# Minibinder against a UPF0033 domain-containing protein

The starting design is a 93-residue helical minibinder that rests its second and third helices on the target, a UPF0033 domain-containing protein from Eubacteriales. All structures here are modelled, and each effect comes from comparing predicted interfaces rather than from measurement.

Target sequence: MDNLIDARGLACPEPVIMVQQAVKKSNDFQIIVDNNIAVQNITRFCNNKGFSITKKDENGEFILHITKK

Starting design: SRLEEAFLEAFGRLMPPDHPELGRALASKVLEAILDGKRNGFTDAVFRRIERRFDDFRRTYMRYYPKEDPAELDRILAAMRRLAARMTELLAQ

Predicted structure:
């Protein structure tokens, strides 16, 4: 599944909202963010909901891969 | 730390039951600014940054949840502002 959500430049809490909405529609997607606080917030959401998350750090941008367990 | 985690959790508890992670997300951004203030001084720029976090949150939240009562959100944000002010006072000592 080639679902990449671009959340770079978006203010809190929009990246978390986008993930919350995406998990209702897909069980395998990616989101790109541009700051560590967004990474931390999305990771905490995923951990609390039991979703798997991995991160790839590319020059100050972060691609987060989220899958439903 | 204990204090930082309690700050995030307090913001989460103030949000409606469907949105505790949005509260925690806001707390993370506000805390980042407060901790910068502790390290480098509580300047006007730090306080303006904190206000921008609340303003951005309100605008974005209402865009995604336009049917929710803005007065209820403003009451919640006022309570969160009071917690942020108290955290700032504690860390400035």
């Amino acid at each position: 599944m080639d679902n990449l959500i671009d959340a770079r430049g978006l203010a809190c809490p929009e990246p978390v909202i986008m993930v919350q909405q995406a998990v209702k529609k897909s069980n395998d997607f990616q989101i790109i963010v541009d700051n560590n606080i967004a990474v931390q917030n999305i990771t905490r959401f995923c951990n609390n909901k039991g979703f798997s998350i991995t991160k790839k750090d590319e020059n100050g941008e972060f691609i987060l891969h989220i899958t439903k367990k | 730390s204990r204090l930082e985690e309690a700050f995030l959790e307090a913001f989460g508890r103030l949000m409606p039951p469907d949105h505790p992670e949005l509260g925690r997300a806001l707390a993370s951004k506000v805390l980042e600014a407060i901790l910068d203030g502790k390290r480098n001084g509580f300047t006007d720029a730090v306080f303006r940054r904190i206000e921008r976090r609340f303003d951005d949150f309100r605008r974005t939240y209402m865009r995604y949840y336009p049917k929710e009562d803005p007065a209820e959100l403003d009451r919640i944000l006022a309570a969160m502002r009071r917690l942020a002010a108290r955290m700032t006072e504690l860390l400035a000592q």

On binder helix 2, E21, R24, A25, S28 and E32 line the target helix carrying I37, N41, R44, F45 and N48. Binder L22 lies against target P13, V16 and I17, and binder K29 against C12 and I37. On helix 3, D56, F57 and T60 cover the target's A11–P13 loop, while R63 and Y64 meet E14 in the helix that follows.

Each round is compared with the reference, the best design so far. Substituted residues are always the binder's.

Round 1. A27->G removes a methyl group from helix 2, at a position with no lasting target contact. The variant scores as detrimental to predicted binding and is dropped. G27 makes no contact either, so the cost is probably indirect: glycine favors helices less than alanine does.

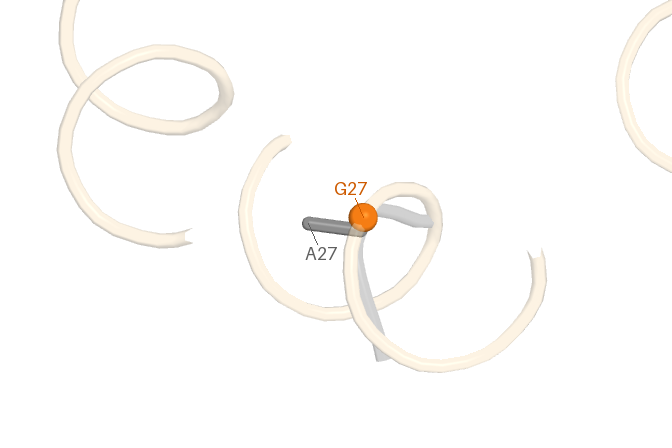
A27->G, with no target residue near enough to draw; close-ups show the old side chain in gray, the new one in orange and target residues in blue. Only one of the repeated predictions is pictured each time, with dashes for its possible hydrogen bonds; the text counts only contacts that most of the models share.

Round 2. E21->D shortens a helix 2 side chain that lies against target R44 and F45, forms a salt bridge with R44 and hydrogen-bonds to N48. Predicted binding is stronger, and this variant becomes the reference. D21 keeps F45 and the N48 bond but leaves R44, which now hydrogen-bonds to binder S28. The shorter acid may fit more easily, and the original salt bridge appears dispensable.

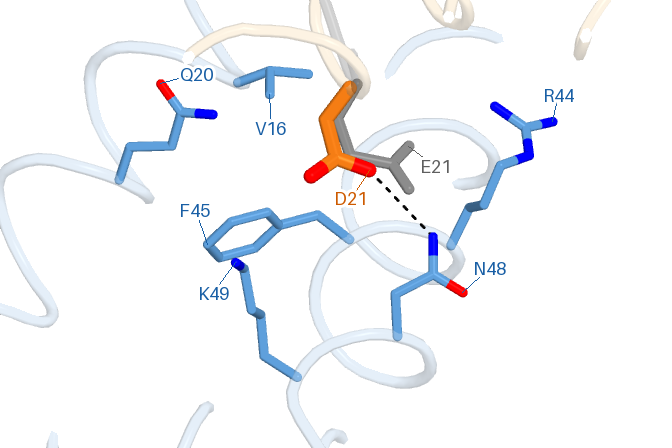
E21->D beside target R44, F45 and N48.

Round 3. F57->T, T60->A and Y65->M come together. On helix 3, F57 rests on target P13 and T60 on P13 and E14, while Y65, in the next loop, grazes I17 and Q20. Following these substitutions, predicted binding is greatly reduced, and they are discarded. The model cannot place the variant reliably. Two smaller side chains may leave P13 poorly covered, but no single substitution can be blamed.

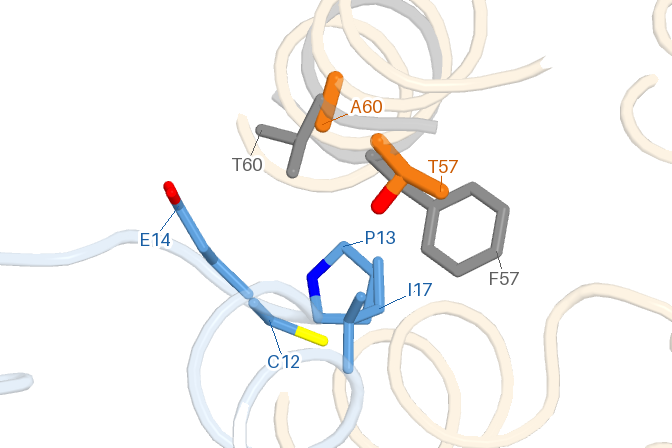
T60->A and F57->T, overlaid on the earlier design's pose, near target C12, P13, E14 and I17.

Round 4. D56->V replaces the helix 3 acid that sits against target A11. In a word, the prediction is worse, so D56 stays. V56 only brushes A11 and C12, binder L22 loses P13, and binder S28 loses its bond to R44. The branched side chain may shift how the binder seats, gaining little from its greater hydrophobicity.

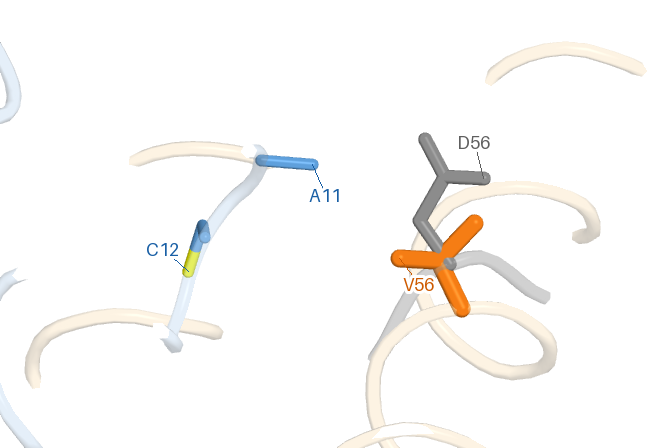
D56->V beside target A11 and C12.

Round 5. R24->K, S28->A and Y64->A alter both contact helices. R24 lies along target R44, S28 hydrogen-bonds to N41 and R44, and Y64 hydrogen-bonds to E14 while touching E14, I17 and Q21. The computed verdict is strongly detrimental, and the reference stands. No dependable binding pose emerges. Losing two hydroxyls and a large ring is a plausible cause, though their shares are unknown.

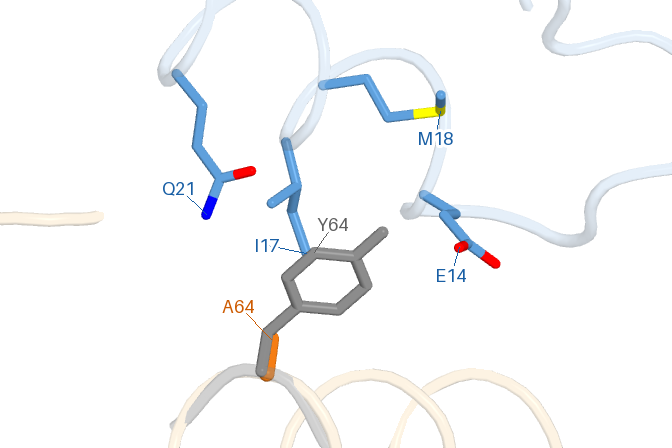
Y64->A, overlaid on the earlier design's pose, near target E14, I17, M18 and Q21.

Round 6. D21->I, K29->F and Y64->F make three positions more hydrophobic. D21 touches target F45 and bonds to N48, K29 lies on C12 and I37, and Y64 bonds to E14 beside I17 and Q21. Modelled binding is far weaker than the reference's, and none is kept. The variant's placement is uncertain. The new side chains cannot make the bonds to N48 and E14, and a ring at 29 may crowd the target.

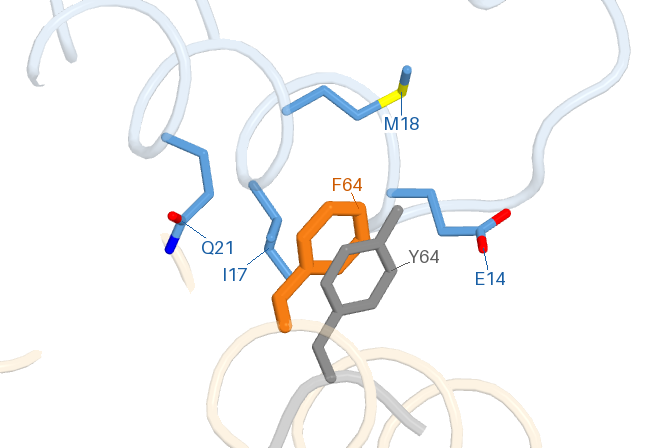
Y64->F near target E14, I17, M18 and Q21.

Round 7. R58->H changes a helix 3 residue that has no stable contact with the target. Predicted binding is essentially unaltered, and R58 is retained. H58 also stays clear of the target, which probably explains the tolerance.

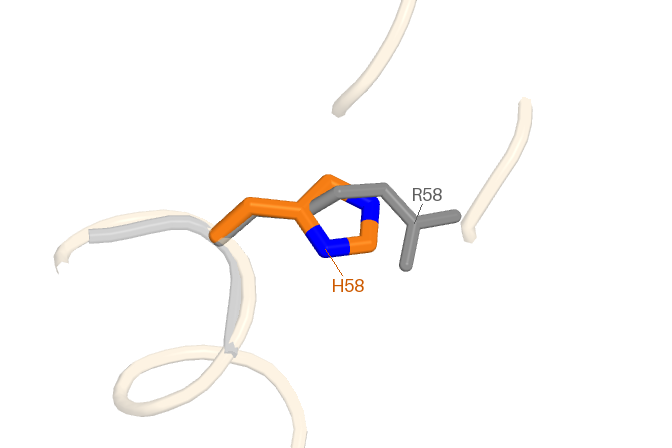
R58->H, with no target residue near enough to draw.

Round 8. D21->S swaps the acid that meets target F45 and N48 for a small, neutral hydroxyl. The prediction comes out worse, so D21 remains. S21 still touches F45 but loses the N48 bond. Binder S28 also lets go of R44, and binder D56 of A11. With both glutamate and serine behind aspartate, the position seems to favor a particular combination of short reach and a carboxylate.

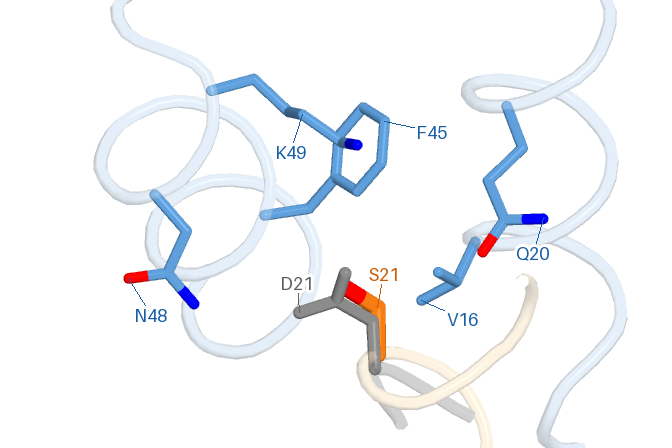
D21->S near target F45, N48 and K49.

Round 9. Y65->E puts an acid in the loop after helix 3, where the tyrosine only skims target I17 and Q20. The variant scores as highly detrimental to predicted binding and is set aside. It has no trustworthy pose, and such light contacts do not explain so large a loss. The ring may support the binder's own structure, or a charge may be unwelcome near I17.

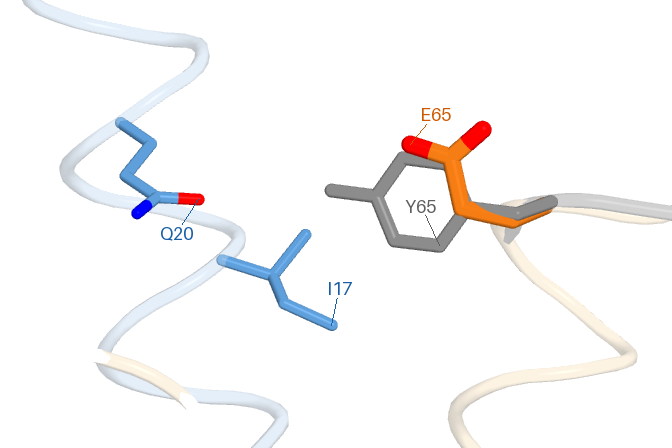
Y65->E, overlaid on the earlier design's pose, near target I17 and Q20.

Round 10. T60->D changes the helix 3 residue resting on target P13 and E14. Binding is predicted to be much weaker than in the reference, which keeps T60. The model finds no convincing arrangement for the complex. Aspartate would put a negative charge against a nonpolar proline and beside another acid, both likely to be unfavorable.

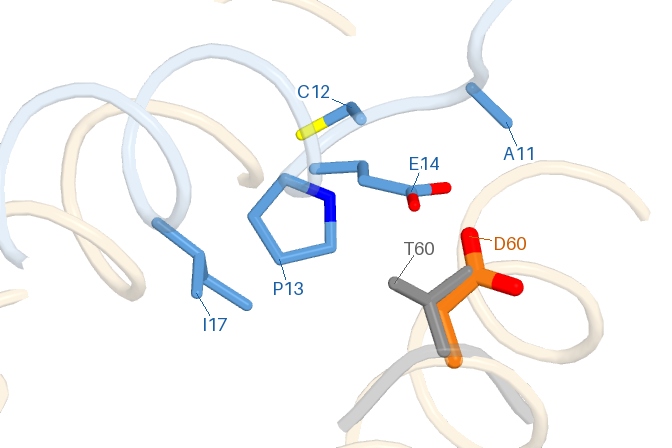
T60->D, overlaid on the earlier design's pose, near target A11, P13 and E14.

Round 11. K29->A trims the helix 2 lysine lying on target C12 and I37. It comes with E68->D in a loop and A85->R on helix 4, where neither original residue has a lasting target contact. Predicted binding is enhanced, and all three enter the reference. A29 keeps C12 but not I37, binder L22 loses P13, and D68 and R85 stay off the target. The contacts do not explain the gain. Removing a flexible, charged side chain from the interface may help, but that effect is not isolated.

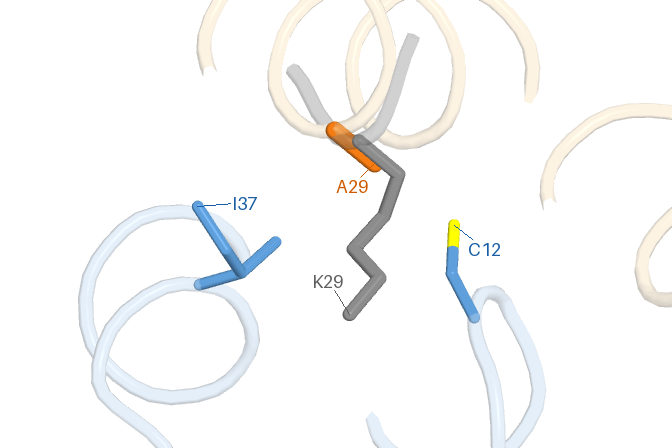
K29->A beside target C12 and I37.

Round 12. E32->L, R63->M and Y64->F each remove a polar group. E32 lies against target I37, R63 forms a salt bridge with E14, and Y64 bonds to E14 and touches I17. The prediction is far worse, and the set is rejected. L32 hardly reaches I37, M63 leaves the target, and F64 lies on E14, I17 and Q21 without a hydrogen bond. Binder D21 regains its N48 bond, but binder L8 loses a contact with R44. Depriving E14 of both polar partners is a likely contributor.

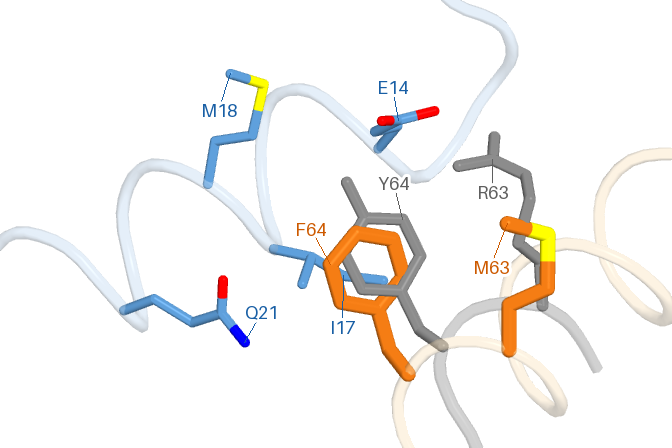
Y64->F and R63->M near target E14, I17, M18 and Q21.

Round 13. L8->Q on helix 1 and R24->L on helix 2 change two residues touching target R44, while Y64->I replaces the ring that bonds to E14 and meets I17. The computed effect is strongly detrimental, so the reference is unchanged. Q8 only grazes R44, whereas L24 stays against it and adds a backbone hydrogen bond. I64 touches E14 and I17 but cannot bond to E14, which may account for part of the loss. Elsewhere, binder L22 trades V16 for P13, and target C12 exchanges binder A29 for F57.

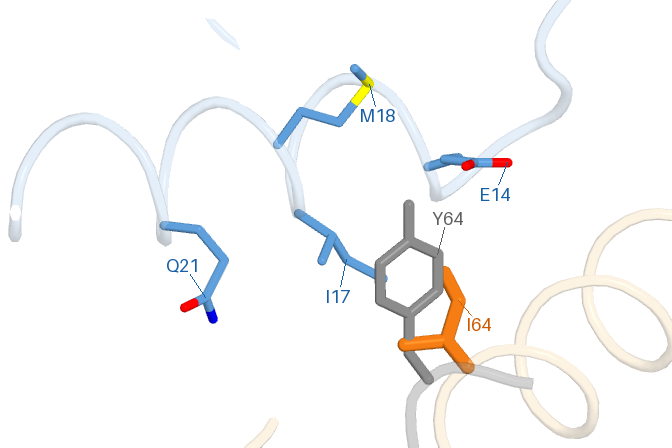
Y64->I near target E14, I17, M18 and Q21.

Round 14. F57->Q, Y64->I and Y65->F alter three aromatic residues. F57 covers target P13, Y64 engages E14 and I17, and Y65 lightly touches I17 and Q20. Predicted binding is far below that of the reference, and nothing carries forward. The variant cannot be positioned with confidence. Removing two rings and the bond to E14 probably undermines helix 3's hold, though the substitutions cannot be separated.

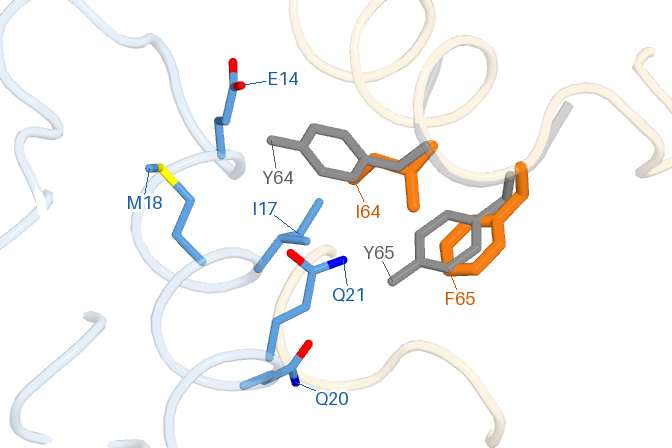
Y64->I and Y65->F, overlaid on the earlier design's pose, near target E14, I17, Q20 and Q21.

Round 15. R24->Y exchanges the helix 2 arginine alongside target R44 for an aromatic residue. Modelled binding is about the same, and R24 stays. Y24 also lies on R44, although binder L8 loses R44 and binder L22 loses V16. The position appears to supply a surface for R44 to rest on, with no need for a positive charge.

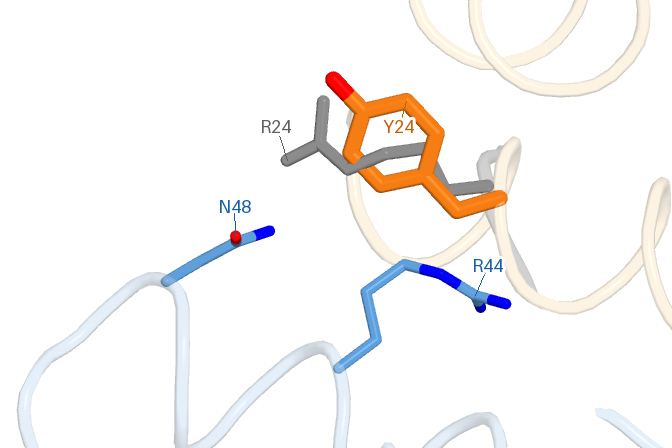
R24->Y beside target R44 and N48.

Round 16. R24->K, A25->L and R63->K come together. R24 touches target R44, A25 sits against N41 and hydrogen-bonds to it through the backbone, and R63 pairs with E14. The prediction is much worse, and the variant is dropped. K63 preserves the salt bridge, but K24 leaves the target. L25 reaches P13, V16 and N41 without the backbone bond, while binder L8, D21 and L22 lose R44, F45 and V16, respectively. The bulkier leucine may wedge helix 2 away, though it is not tried alone.

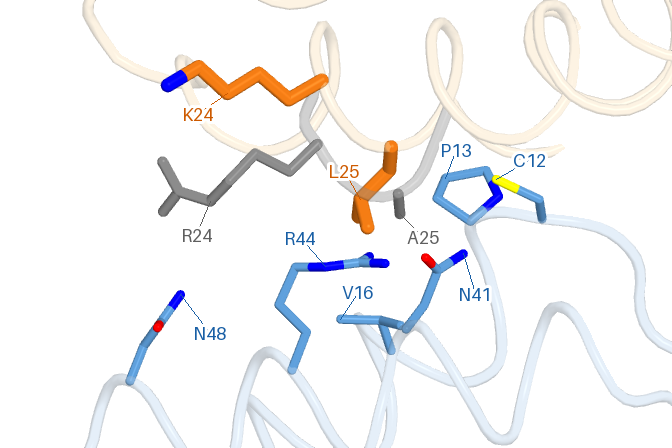
A25->L and R24->K near target P13, V16, N41 and R44.

Round 17. T60->I replaces the threonine on target P13 and E14 with a larger, nonpolar side chain that is also branched. It scores as beneficial to predicted binding and joins the reference. I60 keeps both contacts and extends to A11. Given the result with aspartate in round 10, this spot seems to reward hydrophobic coverage and resist negative charge.

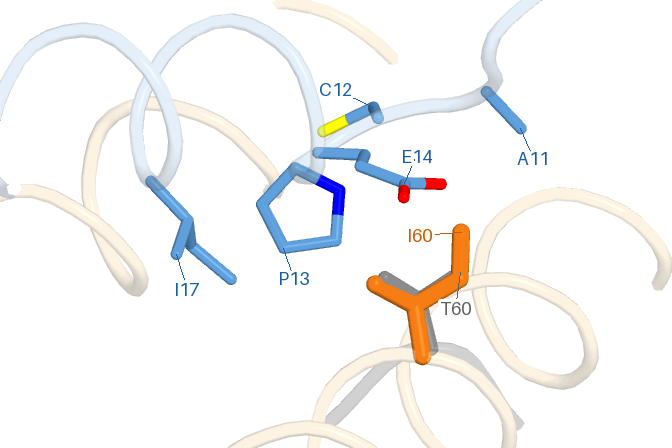
T60->I beside target A11, P13 and E14.

Round 18. L26->V, F57->L and Y64->K affect both contact helices. L26 brushes target C12, F57 rests on P13, and Y64 bonds to E14 while touching I17 and Q21. Computed binding is much weaker than the reference's, so none is adopted. No reliable pose is found. Lysine could in principle pair with E14, but that may not make up for two lost rings and a smaller residue at 26.

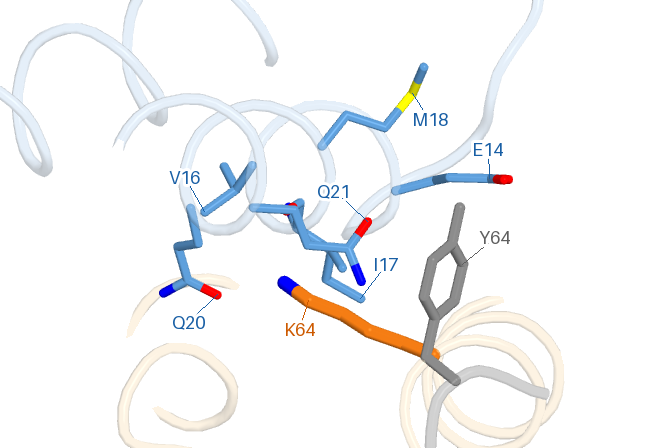
Y64->K, overlaid on the earlier design's pose, near target E14, I17 and Q21.

Round 19. Y64->Q changes only the tyrosine that bonds to target E14 and lies against E14, I17 and Q21. Predicted binding is reduced, and Y64 is retained. Q64 touches just I17. Glutamine can donate hydrogen bonds, but it apparently lacks the reach and broad, rigid surface that let tyrosine serve all three target residues.

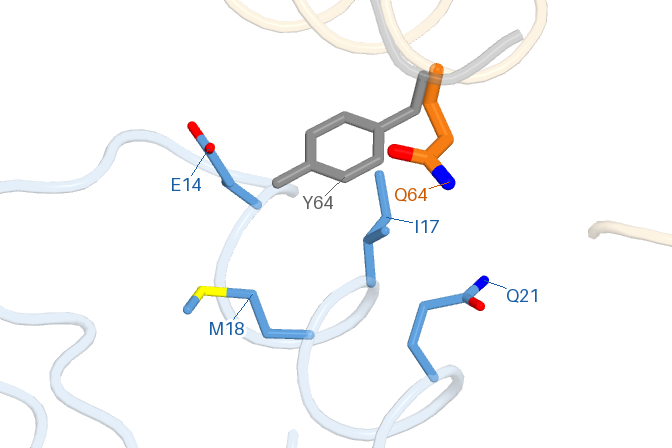
Y64->Q near target E14, I17, M18 and Q21.

The best design overall is the reference from round 17, carrying E21->D, K29->A, T60->I, E68->D and A85->R. Its predicted binding is far better than the starting design's, and its interface is modelled with confidence.

Final design: SRLEEAFLEAFGRLMPPDHPDLGRALASAVLEAILDGKRNGFTDAVFRRIERRFDDFRRIYMRYYPKDDPAELDRILAAMRRLARRMTELLAQ

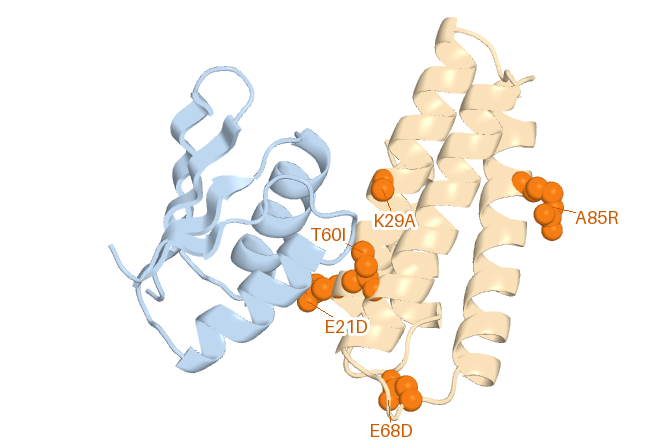
The final complex, with the target in pale blue, the binder in pale orange and side chains that differ from the start as orange spheres.

On helix 3, the predictions favor nonpolar cover for the target's A11–P13 loop, supplied by binder I60 and F57, with aspartate preferred to valine at 56. Target E14 takes a salt bridge from binder R63 and a hydrogen bond from Y64, whose ring also covers I17 and Q21. Every variant lacking Y64 fares worse, although only glutamine is tried alone. The case for F57 and R63 rests on their contacts and on combined substitutions.

On helix 2, the favored design has a short acid at 21 beside target F45, leucine at 22 on V16 and I17, and arginine at 24 against R44, where tyrosine does about as well. Small residues sit close to the target: binder A25 against N41, S28 bonding to Q40 and N41, and A29 on C12. Binder E32 completes this face at I37.

The predictions argue most strongly against an acid at 60 or 65. They also disfavor glycine at 27, serine at 21 and, less certainly, added bulk at 25 or hydrophobic replacements for the partners of target E14.